# Designing a minibinder for acylphosphatase

The target is acylphosphatase: MNRDSEMLRLHIFISGRVQGVGFRNFIRTKAEELNLTGWIKNLEDGRVEAVFAGRENKVKEISAAVQTGPSLARVDNVDSKQEEYVDEFDKFRIVF

The starting binder: MRELYEQGYEHFKKLKKAFEEGEYDKAFRKIKFLYNNVRELFDNPELNGLAKQGVIAFAKGDLKKAEKVIDKIEKWFKRFLA

Backbone model:
């Protein structure tokens, strides 16, 4: 079976200097390029939270982008959990 | 974009509730969070300015000014989303 056709839902929490550095826009642009759906938001505790849904190989690509972040970001920790994919999102959104 | 402003208003209502209940440290955290989101996500100088004024008022402990700014933010959201 072709694993590149497998769909994943990845739930991520990102810690570090990740707010106010263009992180959400950096990831949104990448997610759109990769045809991923889901959302990304800042948390009041200073972390960024995201869900990526789409093809496994593209979810792996966005996971690598999250580890790097935009040039002004410093990613200290990424907690991720693979969850059951359901067809629940129509696009990738920045959420308040 | 309208959906994002609606989400901002939902956060603002939690901010206002915290203030009305006398939870001023919680309200201060929420106005800072509102400002951080508004300045990054919205190209709206009036709302950005109001949110900044609120942060400053809370930082100075000026609760009368904080209340007036909260009322102005509320009126702004209601006009915008009407």
């Amino acid at each position: 079976m072709n694993r590149d056709s497998e769909m994943l839902r990845l739930h991520i929490f990102i810690s570090g200097r990740v707010q106010g550095v263009g992180f959400r826009n950096f990831i949104r642009t990448k997610a759109e390029e990769l045809n991923l759906t889901g959302w990304i938001k800042n948390l009041e505790d200073g972390r960024v939270e995201a869900v990526f849904a789409g093809r496994e190989n593209k979810v792996k690509e966005i996971s690598a982008a999250v580890q790097t972040g935009p040039s002004l970001a410093r990613v200290d920790n990424v907690d991720s959990k693979q969850e059951e994919y359901v067809d629940e999102f129509d696009k990738f959104r920045i959420v308040f | 974009m309208r959906e994002l402003y609606e989400q901002g208003y939902e956060h603002f209502k939690k901010l206002k509730k915290a203030f009305e209940e006398g939870e001023y440290d919680k309200a201060f955290r929420k106005i800072k969070f509102l400002y951080n989101n508004v300045r990054e996500l919205f190209d709206n100088p009036e709302l950005n300015g109001l949110a900044k004024q609120g942060v400053i008022a809370f930082a100075k402990g000026d609760l009368k000014k904080a209340e007036k700014v909260i009322d102005k933010i509320e009126k702004w959201f209601k006009r915008f989303l009407a």

Every structure and binding outcome here is a prediction from modeled complexes, not a measurement.

## 1. What does E40Q do to the starting design?

It is predicted to bind far worse. Glu40, on binder helix 2, forms a salt bridge with Arg24 in a target helix. Glutamine is similar in size but neutral, and the binder can no longer be placed reliably, suggesting that the charge matters.

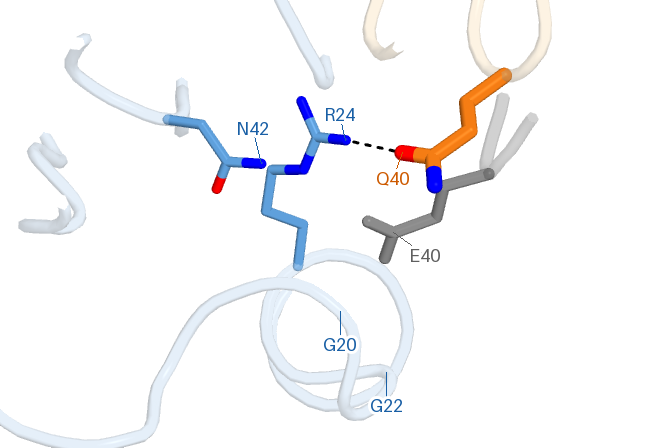
E40Q near target Arg24 and Asn42, with the old side chain gray, the new one orange and target residues blue. Only one of the repeated predictions is pictured each time, with dashes for its possible hydrogen bonds; some don't hold up in repeat predictions, and the text doesn't count them.

## 2. How does E3L+E40Q fare?

It comes out far behind the start in the prediction. Leucine cannot keep the salt bridge from Glu3, on binder helix 1, to target Arg93. The binding geometry is uncertain, but E40Q alone does that too, so leucine's effect is unknown.

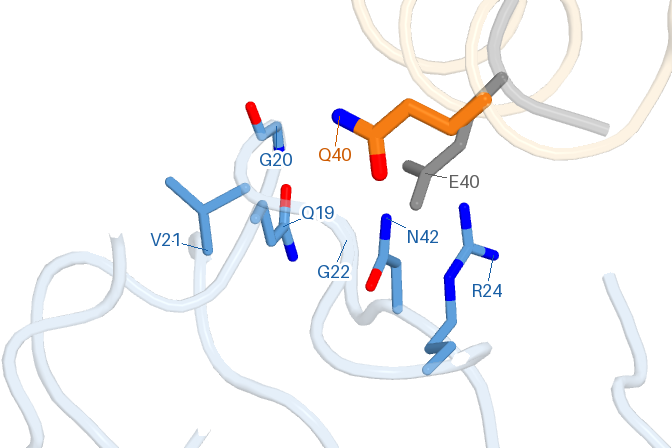
E40Q with target Gln19, Arg24 and Asn42.

## 3. What happens with G8A+N37E?

The design is predicted to bind better and becomes the current lead. Binder Gly8 only grazes target Phe96, whereas alanine's methyl group rests against it. On helix 2, Glu37 turns Asn37's hydrogen bond with target Arg24 into a salt bridge and adds a hydrogen bond to target Asn42.

Elsewhere, binder Leu41 trades target Arg24 for Phe96, while binder Glu3 and Phe42 lose their contacts. Either mutation, or both, could explain the gain.

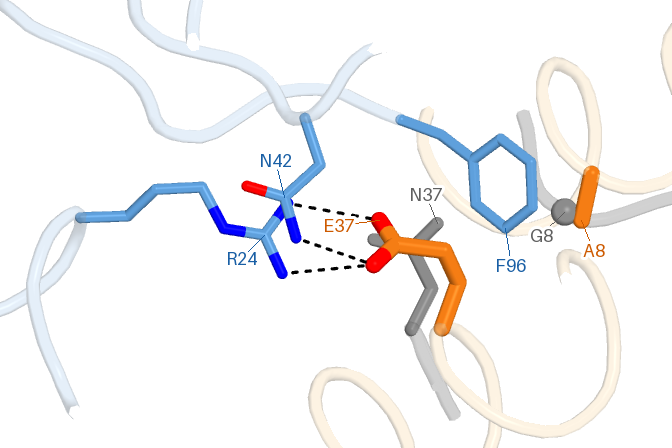
G8A+N37E with target Arg24, Asn42 and Phe96.

## 4. How does Q7F+E37D compare with the current lead?

The prediction puts it far behind, with no dependable placement. Phenylalanine cannot make binder Gln7's hydrogen bond to the backbone of target Phe96. Aspartate keeps Glu37's charge but may be too short to reach target Arg24 and Asn42.

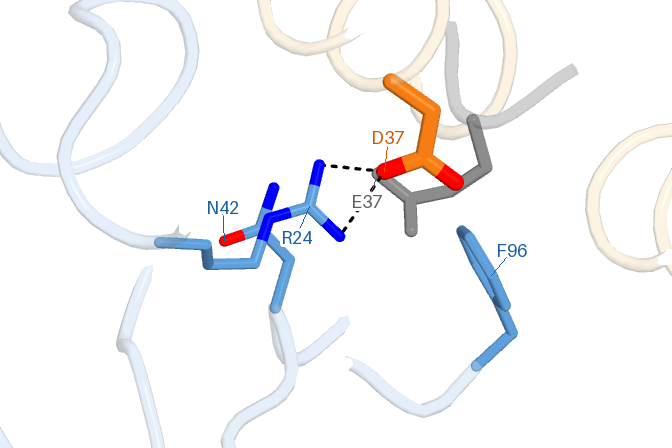
E37D with target Arg24, Asn42 and Phe96.

## 5. What about A8M+E40S?

Predicted binding is far worse, and the complex is uncertain. Methionine may crowd the spot where binder Ala8 meets target Phe96, while short, neutral serine gives up the salt bridge to target Arg24.

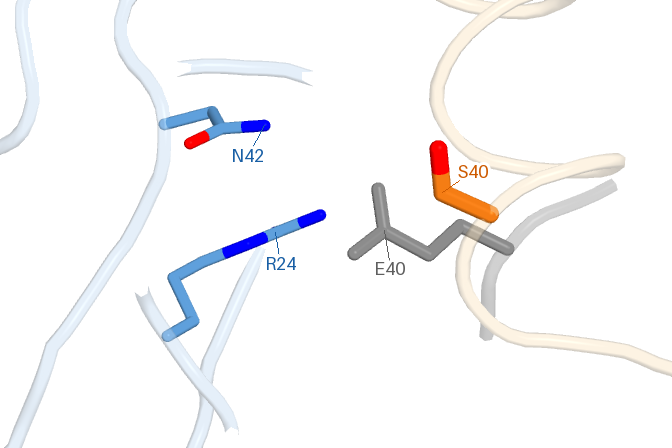
E40S beside target Arg24 and Asn42.

## 6. Where does F33V+E40Y land?

It lands far behind in the prediction, without a settled orientation. Binder Phe33 spreads its ring across target Asn42, Leu43, Glu44 and Phe96, a surface valine probably cannot cover. Tyrosine also removes a negative charge facing target Arg24.

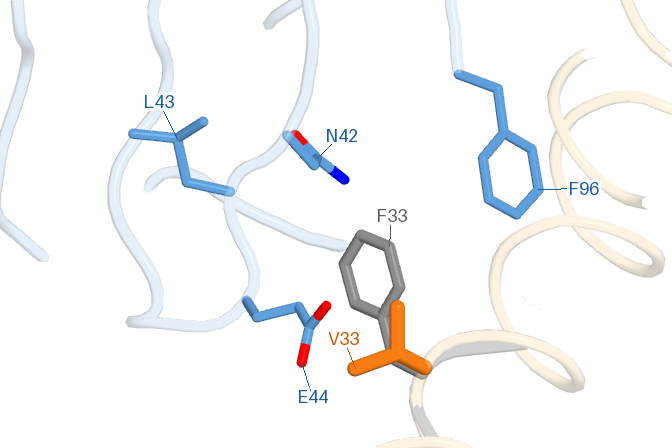
F33V laid onto the earlier design's pose, with target Asn42, Leu43, Glu44 and Phe96.

## 7. What is the effect of Q7V+E37D?

The binder is predicted to bind far worse and cannot be positioned with confidence. Valine has no side-chain group to bond with the backbone of target Phe96, and aspartate again shortens the acid facing target Arg24. Either could be responsible.

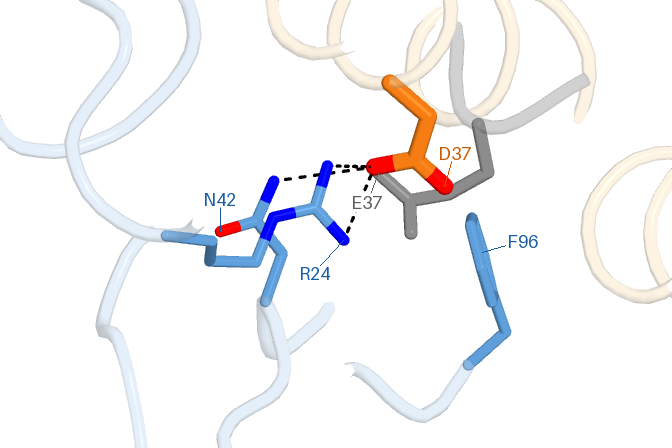
E37D near target Arg24, Asn42 and Phe96.

## 8. How does Q7L+K30Y turn out?

It comes out far behind in the prediction, its placement doubtful. Leucine forfeits binder Gln7's hydrogen bond. On helix 2, uncharged tyrosine cannot replace Lys30's salt bridge to Glu44 in a target loop.

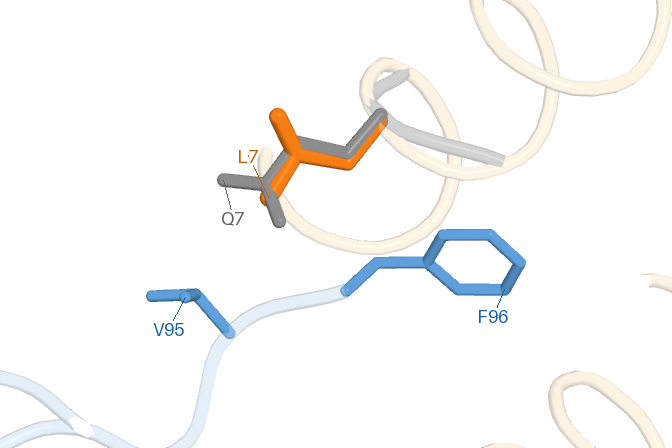
Q7L laid onto the earlier design's pose, with target Val95 and Phe96.

## 9. What does H11N+E37Q change?

Predicted binding becomes far worse, and no reliable complex emerges. Binder His11 lies against target Glu44 and Phe96, where the smaller asparagine may leave a gap. Glutamine retains Glu37's length but lacks the charge that attracts target Arg24.

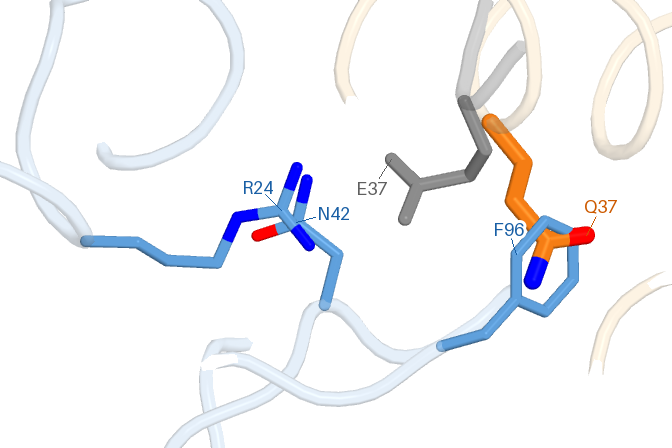
E37Q laid onto the earlier design's pose, with target Arg24, Asn42 and Phe96.

## 10. And Q7M+E37Q?

This design is also predicted to bind far worse, with uncertain geometry. Methionine is flexible like binder Gln7 but cannot donate a hydrogen bond to the target backbone. Position 37 again loses its charge, so the effects cannot be separated.

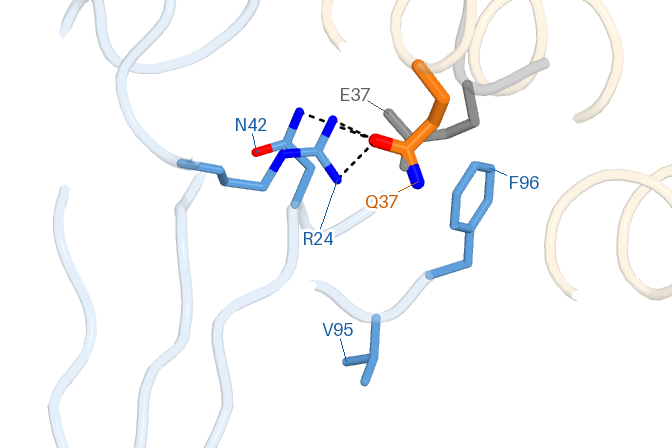
E37Q with target Arg24, Asn42, Val95 and Phe96.

## 11. What comes of K30R+E37W?

In the prediction it falls far behind and finds no trustworthy fit. Arginine could in principle still pair with target Glu44. Tryptophan, bulky and neutral where binder Glu37 meets target Arg24 and Asn42, seems more disruptive, though neither mutation is tested alone.

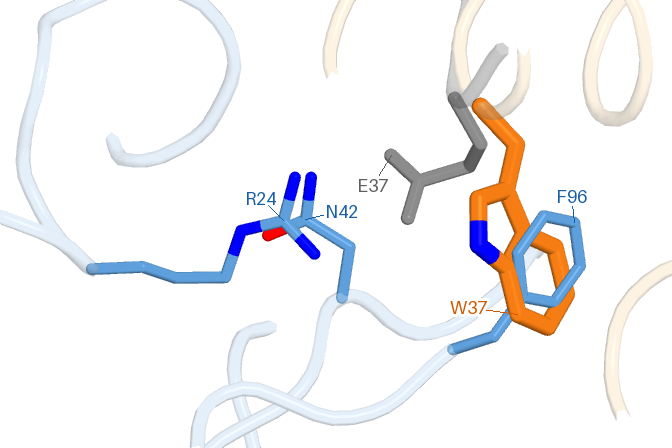
E37W laid onto the earlier design's pose, with target Arg24, Asn42 and Phe96.

## 12. How does L34F fare?

It comes out ahead in the prediction and joins G8A+N37E in the current lead. Binder Leu34 sits against target Phe96, yet the new ring only brushes it, so direct contact does not explain the gain.

The larger side chain may instead shift its neighbors. Binder His11 gains a hydrogen bond to target Glu44 and binder Glu37 settles against target Asn42, although binder Phe33 loses touch with Phe96.

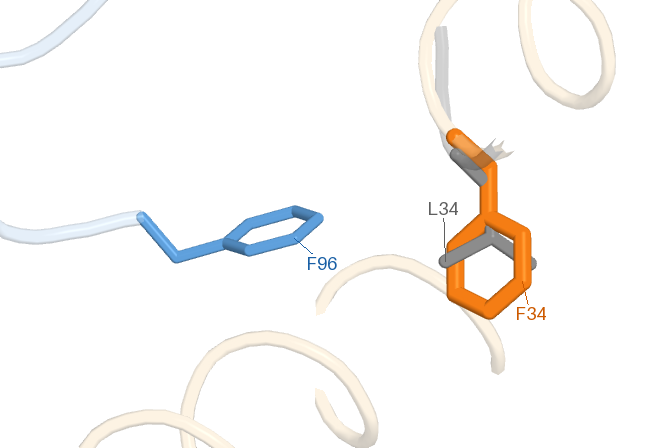
L34F beside target Phe96.

## 13. What about H11F+R79K?

Predicted binding is better, and both mutations are carried forward. Binder Phe11 gives up histidine's hydrogen bond to target Glu44 but lays a larger, nonpolar ring against target Glu44 and Phe96. Position 79, on binder helix 4, has no lasting target contact as arginine or lysine. The ring is a plausible cause, but no design isolates it.

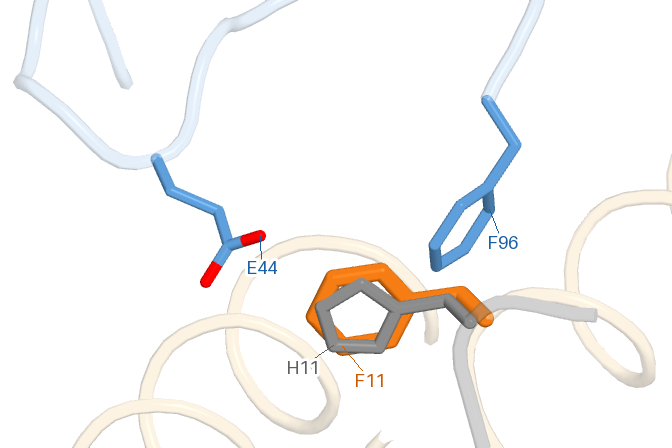
H11F with target Glu44 and Phe96.

## 14. What happens with E37S+E40Y?

The prediction places it far behind the current lead. Binder Ser37 still hydrogen-bonds with target Arg24 and Asn42. Binder Tyr40 lies along the target loop from Gly20 to Gly22 and makes a backbone hydrogen bond with target Asn25. These contacts apparently cannot make up for the lost salt bridges to Arg24.

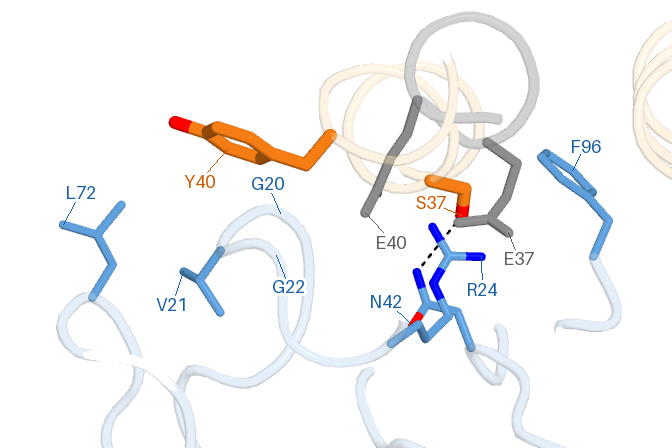
E37S+E40Y with target Gly20, Val21, Gly22, Arg24, Asn42 and Phe96.

## 15. How does L4V+A8L turn out?

It is predicted to bind far worse. Binder Leu4 touches target Val95 and Phe96, but the shorter valine reaches only Phe96. Leu8 still meets that residue, while binder Phe11 and Val38 lose it and Gln7 loses its hydrogen bond. Extra bulk at position 8 may displace Phe96, and new bonds to target Lys91 and Gly20 do not appear to compensate.

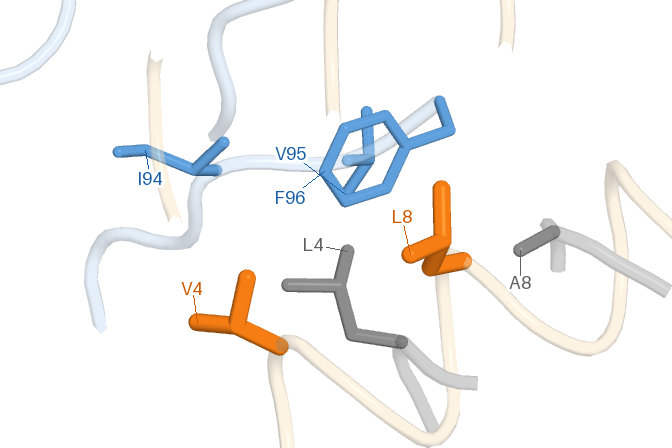
L4V+A8L with target Ile94, Val95 and Phe96.

## 16. Where does E37W+E40M land?

It comes out far behind in the prediction, with no convincing arrangement on the target. Both binder acids become hydrophobic residues, which probably leaves target Arg24 without a charged partner.

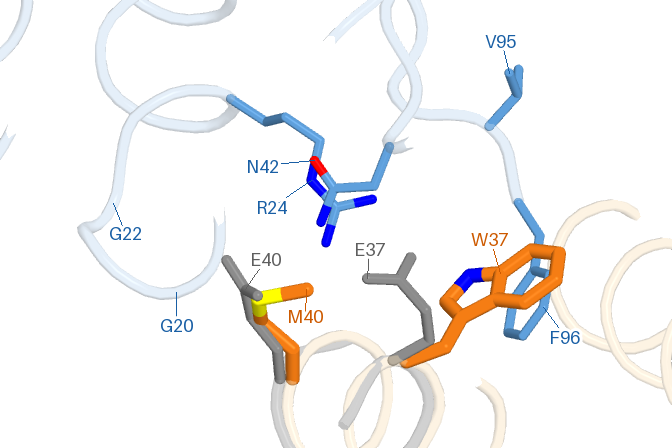
E37W+E40M laid onto the earlier design's pose, with target Arg24, Asn42 and Phe96.

## 17. What does Q7F+E37Q do?

Binding is predicted to be far worse. Binder Phe7 leans on target Val95 and Phe96 but lacks the backbone hydrogen bond. Gln37 reduces the salt bridge with target Arg24 to a hydrogen bond and loses target Asn42. Added contact from binder Leu41 and Phe42 seems a poor exchange for these polar links.

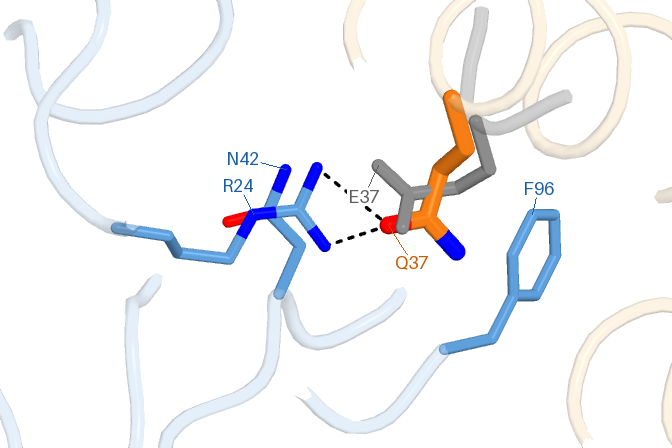
E37Q beside target Arg24, Asn42 and Phe96.

## 18. What is the effect of Q7L+A8I?

The design trails far behind in the prediction. Binder Leu7 swaps glutamine's hydrogen bond for nonpolar contact with target Val95 and Phe96, and binder Leu4 shifts from target Val95 to Ile94. Ile8 touches Phe96, but binder Phe11 and Val38 lose it, as they do with Leu8, again suggesting crowding.

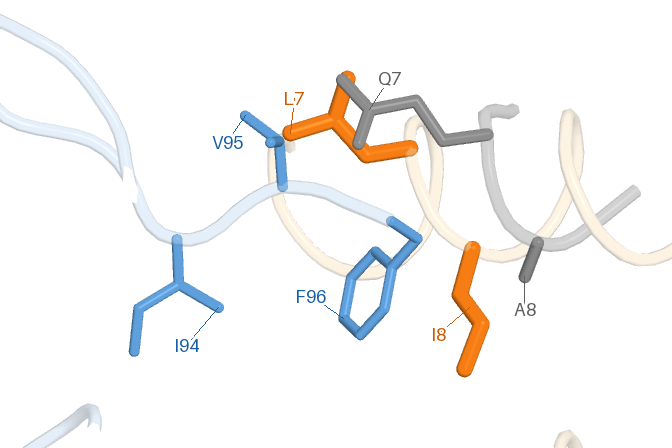
Q7L+A8I with target Ile94, Val95 and Phe96.

## Which design leads overall?

Design 13, carrying G8A+H11F+L34F+N37E+R79K, is predicted to bind far better than the start, and its interface is modeled with confidence.

Its sequence: MRELYEQAYEFFKKLKKAFEEGEYDKAFRKIKFFYNEVRELFDNPELNGLAKQGVIAFAKGDLKKAEKVIDKIEKWFKKFLA

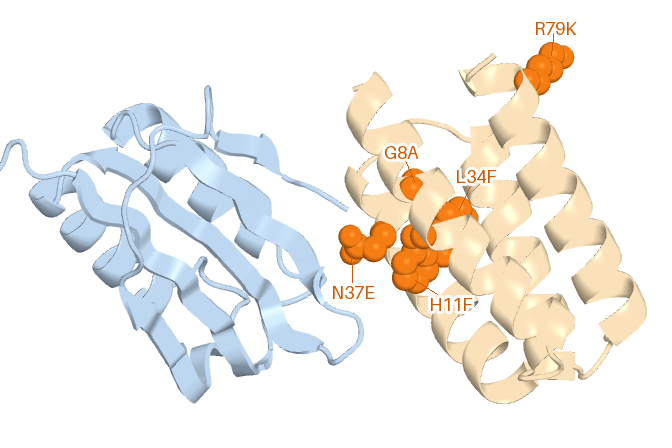
The whole final complex, with the target pale blue, the binder pale orange and side chains that differ from the start as orange spheres.

## What does this target want from a binder?

The predictions favor glutamates at binder positions 37 and 40, both facing target Arg24, with Glu37 also bonding to target Asn42. The evidence is cleanest at 40, where glutamine alone is very costly. Every design replacing Glu37 falls far behind, even with aspartate, though each carries another mutation.

They also favor a close, largely nonpolar fit around target Phe96, formed by binder Leu4, Ala8, Phe11, Phe34, Val38 and Leu41, with Gln7 bonding to its backbone. Binder Phe33 supplies a broad ring over target Asn42 to Glu44. Binder Lys30 and Glu3 pair with target Glu44 and Arg93, respectively, although design 3 improves without the Glu3 bridge.

The predictions argue against neutralizing either glutamate or shortening Glu37. On the less certain evidence of paired mutations, they also disfavor a hydrophobic residue at binder position 7, a bulky one at 8, and smaller ones at 4 and 33.